Side chains at the interface of a PurS minibinder

The starting design is a helical minibinder of 88 residues, and the modelling cannot say with confidence where it sits on its target, the bacterial phosphoribosylformylglycinamidine synthase subunit PurS. Every structure here is a computed model of the two proteins together, and every outcome is a prediction drawn from such models, with nothing measured.

Target sequence: MYQAKIYVTLRKSVLDPQGSVVRKSLYALGWKNVPEVRIGRYMVVDLEVADRSEAENQVKDMCDKLLVNPVIEDYTFELVEV

Starting binder sequence: GLRDAADALEDFIYNRILELIENGYDERIDEKANEAHDLYEEVAYNDEMSDSKIKVKLREIIATLAKEDAEREDFKKAKAIAEEAINQ

Predicted starting complex, target first:
């Protein structure tokens, strides 16, 4: 059994409005040395699969088909046997 | 004031980008929104900018956004807030 820890962020070229709001708040509180904040999604997917290679392929397929918008987002994942 | 007007224009920019993310990405609109956002950052992250310079930047932001979004009601509302502040 595997657990996939999936990290999704907007591509660097895409303005991150949520990150921009956070940066503005940090600036107002006194952190004037923060040129950028990026905010993404963290998802944990449990997989009933015995084979690590198959689990990896299923995660990639899930990301490509549903979990990640390839036009505007990048992703990475960690696969942990549980 | 003038910085509140800048924030109103930035709120329009944020909402416009969120629309593009949800409804299909358009490079021309994104380009103008990002250009306007860069101008906003010059105001927002320079505490010592003079009122006259802020007014110039607000006009530039408005002109940039108007190239793609002039007829949108939400843009017109943000523009009106900014123009009121400029004229005081």
């Amino acid at each position: 059994m595997y657990q996939a820890k999936i990290y999704v962020t907007l591509r660097k070229s895409v303005l991150d409005p949520q990150g921009s709001v956070v940066r503005k708040s940090l600036y107002a509180l006194g952190w004037k040395n923060v040129p950028e904040v990026r905010i993404g999604r963290y998802m944990v997917v449990d997989l009933e699969v015995a084979d690590r290679s198959e689990a990896e392929n299923q995660v990639k397929d899930m990301c490509d088909k549903l979990l990640v918008n390839p036009v505007i987002e990048d992703y990475t994942f960690e696969l942990v046997e549980v | 004031g003038l910085r509140d007007a800048a924030d109103a224009l930035e709120d329009f920019i944020y909402n416009r980008i969120l629309e593009l993310i949800e409804n299909g990405y358009d490079e021309r609109i994104d380009e103008k929104a990002n250009e306007a956002h860069d101008l906003y950052e010059e105001v927002a992250y320079n505490d010592e900018m003079s009122d006259s310079k802020i007014k110039v930047k607000l006009r530039e932001i408005i002109a940039t956004l108007a190239k793609e979004d002039a007829e949108r009601e939400d843009f017109k509302k943000a523009k009106a807030i900014a123009e009121e502040a400029i004229n005081q």

Each mutant is made from the current lead, initially the starting design, and compared with it. All mutations are in the binder, and target residues are always identified as such.

What does p.Asp30Met do in the binder's second helix? With the starting design unplaced, Asp30 has no known partner. The mutant ranks about the same, so the mutation is not kept. Its position on the target is also uncertain, which suggests that exchanging this charge for a hydrophobic side chain is not enough to establish an interface.

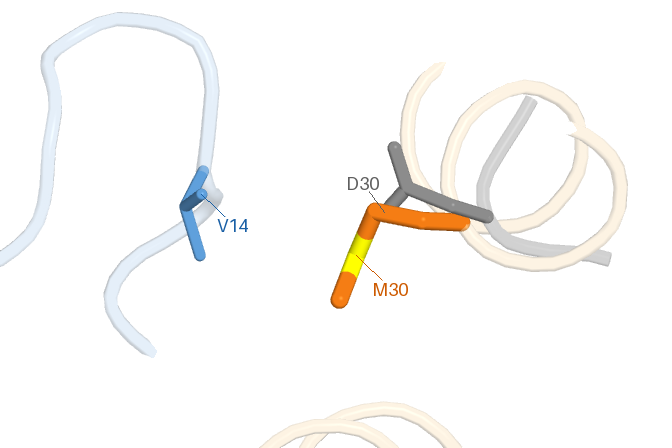
The site of p.Asp30Met with target Val14, showing the old side chain in gray, the new one in orange and the target in blue. Each close-up shows one of several predicted models, with close polar atoms joined by dashes; a bond that most other predictions lack is treated as absent in the text.

How does p.Ile17Lys fare in the first helix? The contacts of Ile17 cannot be assigned either. This mutant comes out behind in the prediction and still has no reliable placement. Lysine may bring a charge to a spot that prefers a nonpolar group, though there are no contacts to confirm this.

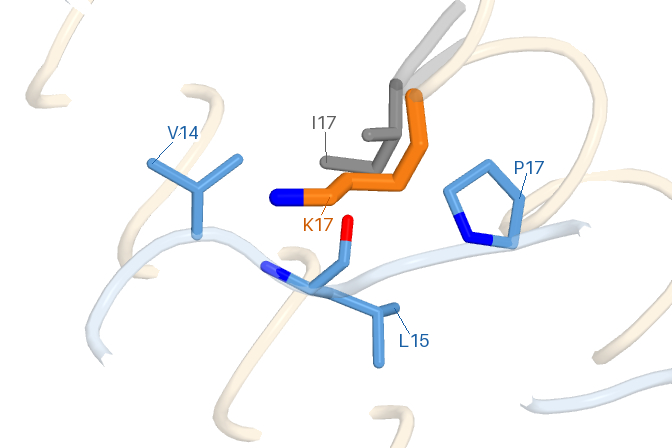
The p.Ile17Lys mutation with target Val14, Leu15 and Pro17.

What follows from p.Tyr25Val + p.Tyr45Gln? Tyr25 lies in a binder loop and Tyr45 in the second helix, neither with defined partners. The pair ranks worse, and the complex remains unresolved. Removing aromatic rings could take away useful packing surface, but the effects of the two mutations cannot be separated.

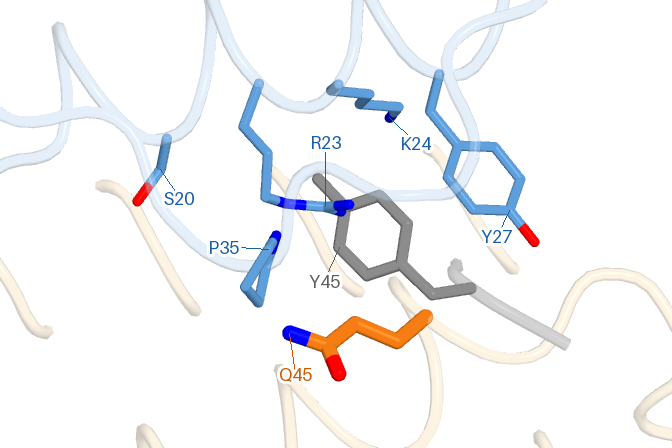
A view of p.Tyr45Gln with target Ser20, Arg23, Lys24 and Tyr27.

Where does p.Leu18Arg + p.Asp47Ile rank? It adds a charge to the first helix and removes one from a loop, at positions whose contacts are unknown. It comes out behind, leaving the starting design as the current lead. No dependable arrangement emerges, so contacts cannot explain the result.

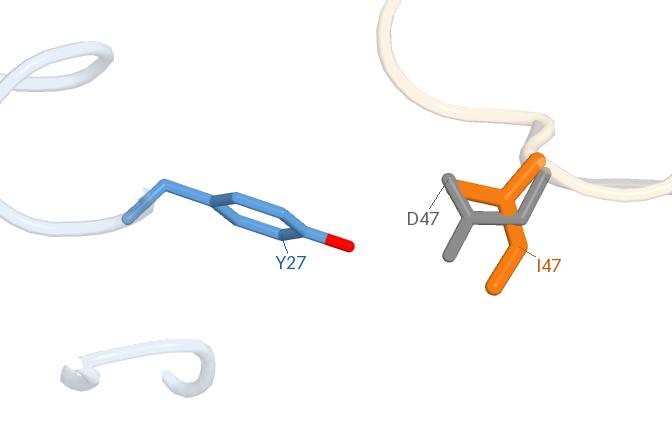
The p.Asp47Ile site with target Tyr27, the old binder laid onto the new pose.

What is the effect of p.Tyr14Leu + p.Leu18Ile? The old residues lie about a turn apart in the first helix, again without assignable partners. The mutant ranks far better and becomes the current lead. The binder now takes a definite position, with Leu14 against target Pro17 and Ser20, and Ile18 against the same proline. These aliphatic side chains plausibly fit around the proline ring better than the bulkier tyrosine and the differently branched leucine did, although the credit belongs to the pair.

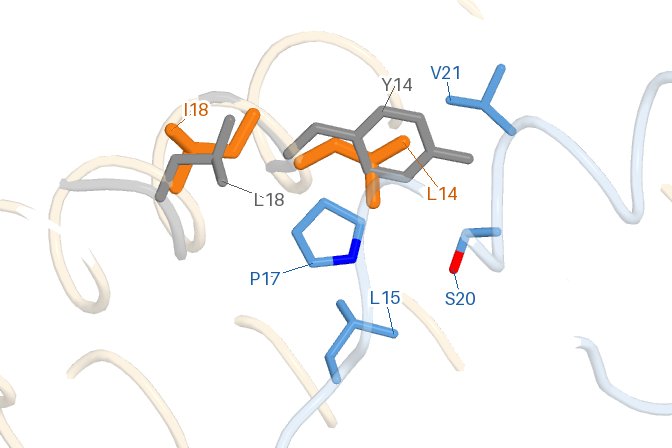
The mutations p.Tyr14Leu + p.Leu18Ile with target Leu15, Pro17, Ser20 and Val21.

How does the second helix respond to p.His37Val + p.Glu41Tyr? In the current lead, His37 rests on target Leu15, and Glu41 forms a salt bridge with target Arg23. The prediction puts this mutant far behind, and the binder loses its defined position. Tyrosine cannot supply the negative charge that complements arginine, and valine may be too short to reach the leucine. Either loss could matter.

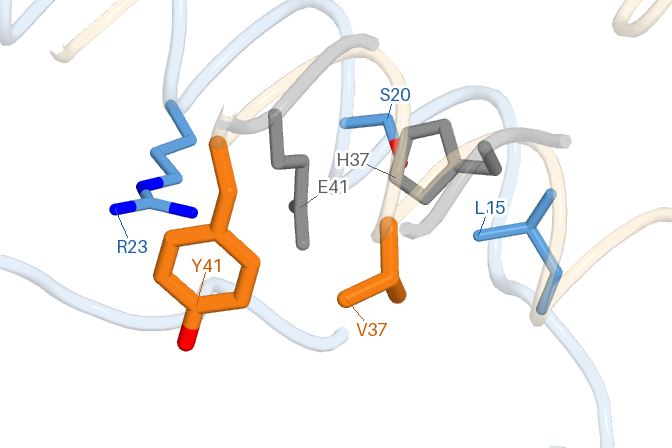
The p.His37Val + p.Glu41Tyr mutant laid onto the earlier design's pose, with target Leu15, Ser20 and Arg23.

What happens with two tryptophans, p.Asn34Trp + p.Tyr45Trp? Asn34, in the second helix, only grazes target Ser13 and Leu15. Tyr45 lies against target Arg23, Lys24 and Tyr27 and makes a hydrogen bond to the backbone of that lysine. The result ranks far worse, with no trustworthy placement. The large indole rings may crowd the interface at one or both sites.

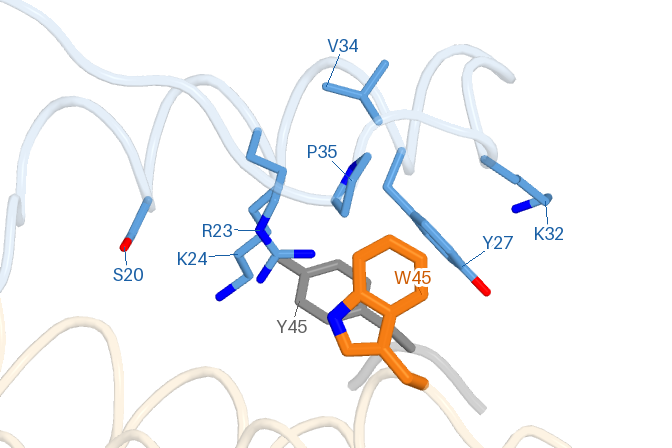
A close-up of p.Tyr45Trp with target residues including Arg23, Lys24, Tyr27 and Lys32.

And what of p.Tyr45Phe alone? It removes just the hydroxyl through which Tyr45 bonds to the backbone of target Lys24. The mutant ranks worse. Phe45 still meets target Arg23, Lys24 and Tyr27, but the hydrogen bond is gone. Because the ring keeps its partners, this comparison suggests that the hydroxyl makes its own contribution to predicted binding.

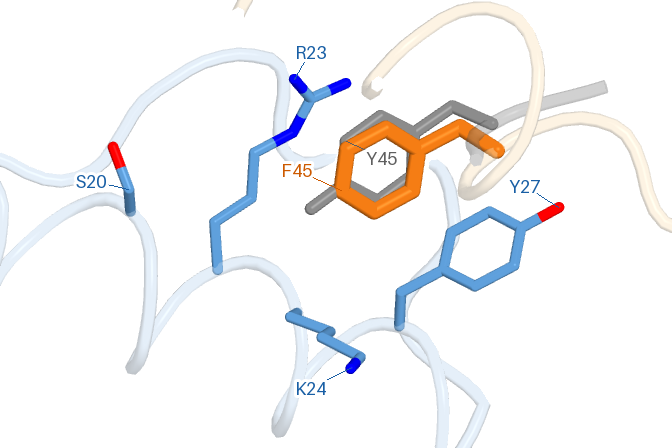
The p.Tyr45Phe mutation with target Ser20, Arg23, Lys24 and Tyr27.

How does p.Leu14Gln + p.Glu41Arg compare? Leu14 contacts target Pro17 and Ser20, while Glu41 pairs with target Arg23. The mutant comes out far behind and can no longer be placed reliably. An arginine facing the target's arginine would be expected to repel it, and glutamine offers the proline a more polar surface than leucine does. The share due to each is unknown.

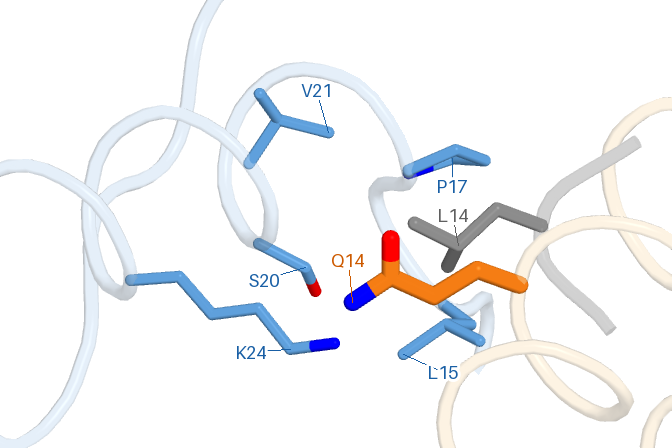
The site of p.Leu14Gln with target Leu15, Pro17, Ser20, Val21 and Lys24.

What do the loop mutations p.Tyr25Leu + p.Asp47Gln bring? Tyr25 covers target Val71 and Ile72. Asp47 touches and hydrogen-bonds to target Tyr27, and forms a salt bridge with target Lys32. Together the mutations rank far worse, and the model settles on no clear complex. These loops may secure the edges of the interface, a job for which leucine lacks the broad ring and glutamine lacks the charge.

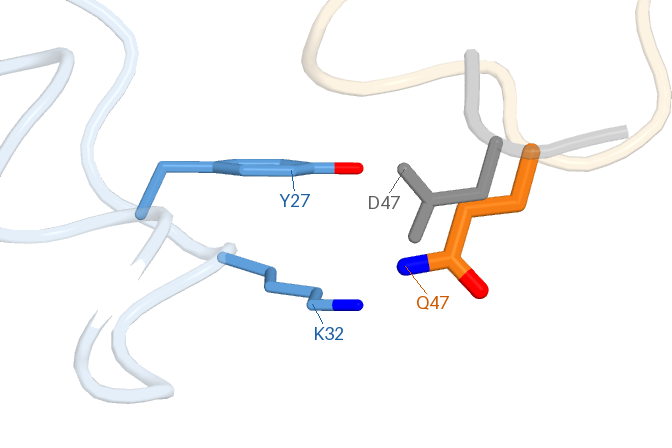
The p.Asp47Gln site with target Tyr27 and Lys32, the mutant laid onto the earlier design's pose.

What does the prediction make of p.Ile21Met? Ile21, in the first helix, sits among target Leu10, Pro17 and Ile72, where a strand, a helix and a loop come together. The mutant comes out about level, and the current lead keeps its isoleucine. Met21 reaches the same residues, so this hydrophobic patch seems to accept either a branched or a flexible nonpolar side chain.

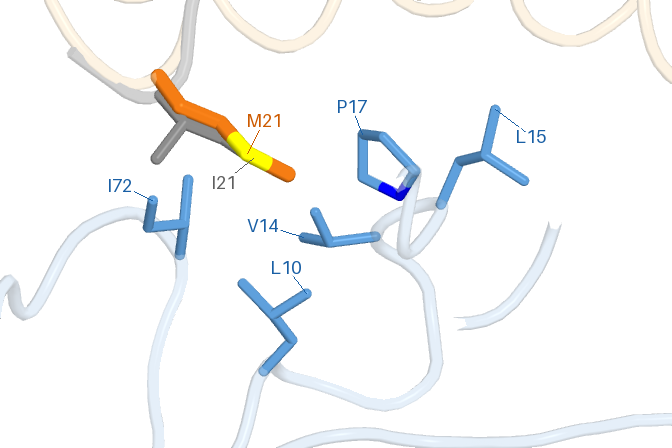
A view of p.Ile21Met with target Leu10, Val14, Leu15, Pro17 and Ile72.

Where does p.Glu10Leu + p.Tyr45Thr land? Glu10, in the first helix, has only a glancing contact with target Ser20, while Tyr45 spans target Arg23, Lys24 and Tyr27. It lands far behind in the prediction, without a dependable position on the target. Threonine is probably too short to reproduce the tyrosine's packing and backbone hydrogen bond, but losing the glutamate may also contribute.

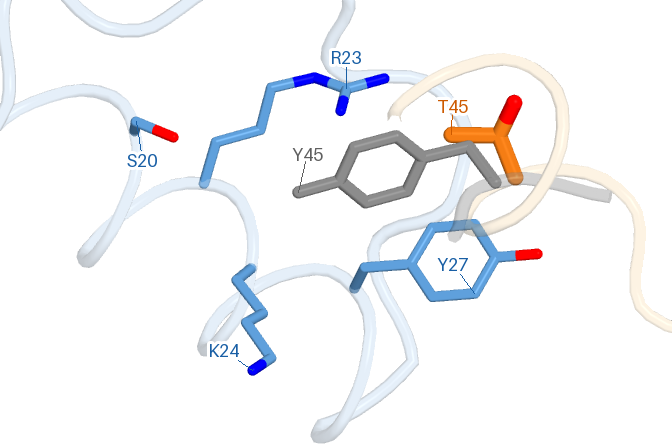
The p.Tyr45Thr mutation with target Ser20, Arg23, Lys24 and Tyr27.

What comes of p.Ile17Val, which shortens a side chain by one carbon? In the current lead, Ile17 lies against target Leu15 and Pro17. The mutant ranks better and takes over as the current lead. Val17 keeps those partners, and binder Asn34 gains a hydrogen bond to the backbone of target Ser13. The smaller residue may let the binder settle closer to this target loop while preserving the nonpolar character that the earlier lysine lacked.

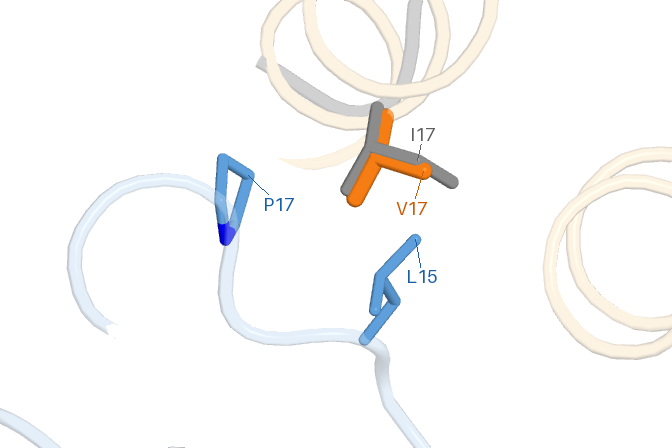
A close-up of p.Ile17Val with target Leu15 and Pro17.

How does p.Asp30Met + p.Thr64Ile fare on this background? Asp30 now brushes target Ser13, Val14 and Leu15, whereas Thr64, in the third helix, has no consistent contact with the target. The pair comes out ahead, and both mutations pass into the current lead. Met30 nestles against target Val14, while Ile64 makes no lasting contact. Methionine plausibly suits the valine once the binder has a defined position, which would fit its lack of effect in the starting design. An indirect contribution from Ile64 cannot be excluded.

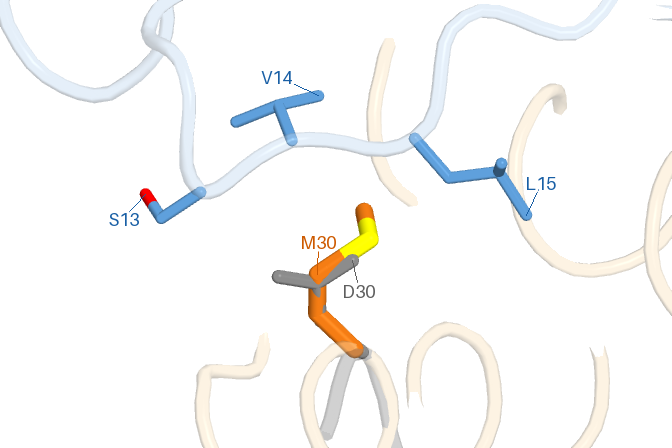
The site of p.Asp30Met with target Ser13, Val14 and Leu15.

What results from p.Leu14Trp + p.Tyr25Ile? Leu14 now fits against target Leu15, Pro17 and Ser20, and Tyr25 still covers target Val71 and Ile72. This mutant ranks far worse, and its placement becomes uncertain. Tryptophan may be too bulky at binder position 14, as the original tyrosine may have been, and isoleucine may cover less of the target than the ring at position 25. Neither explanation is tested alone.

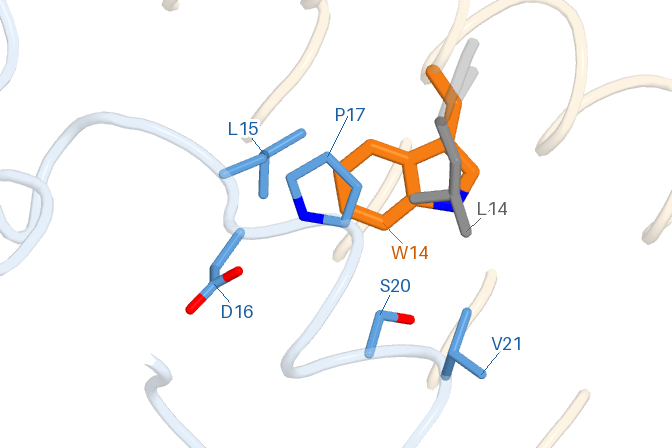
The p.Leu14Trp mutation with target Leu15, Asp16, Pro17, Ser20 and Val21.

How does p.Ile13Gln rank? Ile13 belongs to the first helix and makes only slight contact with target Leu15. The mutant ranks worse. Gln13 keeps that slight contact, but elsewhere binder Tyr40 loses its hydrogen bond to target Lys24, and binder Tyr45 loses its bond to that lysine's backbone. One reading is that isoleucine helps hold the binder's helices in register, so a polar replacement disturbs contacts some distance away.

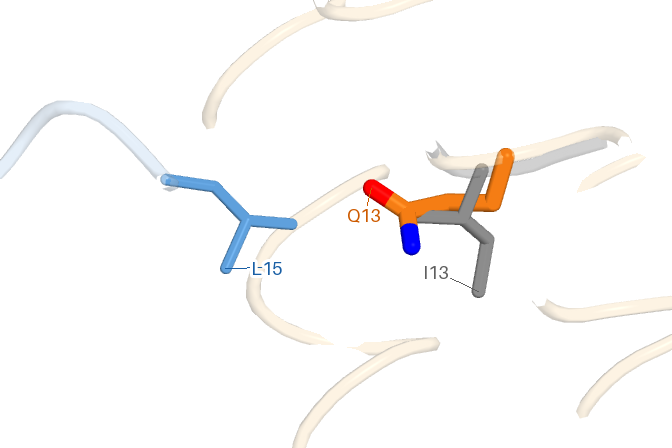
A view of p.Ile13Gln with target Leu15.

What is the outcome of p.Ile13Thr + p.Ala44Leu? Ile13 skims target Leu15, and Ala44, in the second helix, just reaches target Tyr27. The pair falls far behind in the prediction. Thr13 still skims the leucine, Leu44 lightly touches target Lys24 and Tyr27, and binder Asp47 no longer rests against that tyrosine. A larger residue at position 44 may displace the neighbouring loop, or threonine may give the helices less support, but these modest contact changes only partly explain so large a drop.

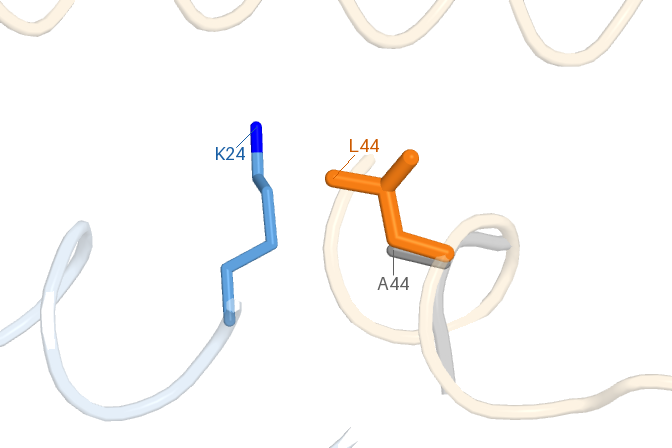
The p.Ala44Leu site with target Lys24.

What about p.Met30Phe + p.Ala44Met? Met30 leans on target Val14, and Ala44 is at the fringe of target Tyr27. The mutant ranks far worse, even though Phe30 spreads across target Ser13, Val14 and Leu15. Met44 still only grazes the tyrosine. Meanwhile binder Ile21 loses its packing with target Val14, binder Asp47 its packing with target Tyr27, and binder Tyr40 its hydrogen bond to target Lys24. Extra bulk at either site may add local contact at the expense of the overall fit.

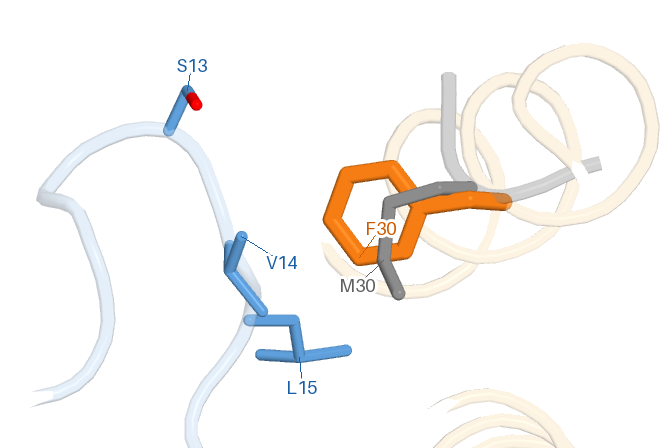
A close-up of p.Met30Phe with target Ser13, Val14 and Leu15.

What does p.Tyr45Gln do by itself? Tyr45 lies across target Arg23, Lys24 and Tyr27 and bonds to the lysine's backbone. The mutant comes out far behind. Gln45 retains contact only with target Arg23, and binder Tyr40 also loses its hydrogen bond to target Lys24. Since phenylalanine cost less on an earlier background, the likely lesson is that the ring supplies much of the packing and positions the hydroxyl, which a flexible amide cannot imitate.

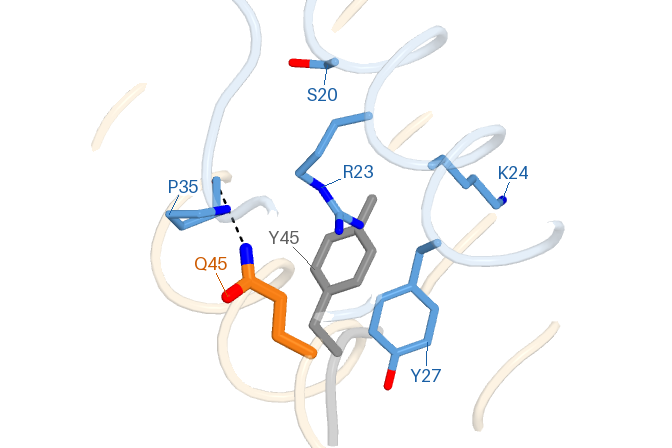
The p.Tyr45Gln mutation with target Ser20, Arg23, Lys24, Tyr27 and Pro35.

The best design of the series carries p.Tyr14Leu + p.Ile17Val + p.Leu18Ile + p.Asp30Met + p.Thr64Ile. It ranks far better than the starting design, and its interface is predicted with confidence.

Final binder sequence: GLRDAADALEDFILNRVIELIENGYDERIMEKANEAHDLYEEVAYNDEMSDSKIKVKLREIIAILAKEDAEREDFKKAKAIAEEAINQ

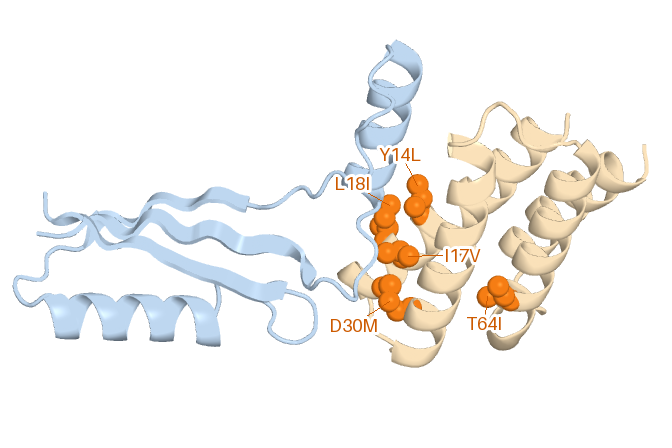
The whole final complex, with the target in pale blue, the binder in pale orange and the side chains that differ from the start as orange spheres.

The predictions favor a binder that surrounds target Pro17 and its hydrophobic neighbours with aliphatic side chains of moderate size. Binder Leu14, Val17, Ile18 and Ile21 provide this surface, with valine preferred to isoleucine at position 17 and methionine tolerated at 21. Around it, binder Tyr25 covers target Val71 and Ile72, while binder Met30, Asn34 and His37 meet the target's Val14, Ser13 backbone and Leu15, respectively.

Along the more polar part of the site, the models favor tyrosines and acids. Binder Tyr45 has the clearest support, with its ring against target Arg23, Lys24 and Tyr27 and its hydroxyl bonded to the backbone. Binder Asp7 and Glu10 form salt bridges with target Lys24, which also hydrogen-bonds to binder Tyr40. Binder Glu41 pairs with target Arg23, and binder Asp47 engages target Tyr27 and Lys32.

Single mutations argue against replacing binder Tyr45, or placing lysine at position 17 or glutamine at 13. Paired mutations argue, less directly, against aromatic or polar residues at 14, extra bulk at 34 or 44, phenylalanine at 30, and loss of the rings at 25 and 37 or the acids at 41 and 47. Overall, the predictions favor a snug nonpolar patch flanked by complementary charges and well-placed hydrogen bonds.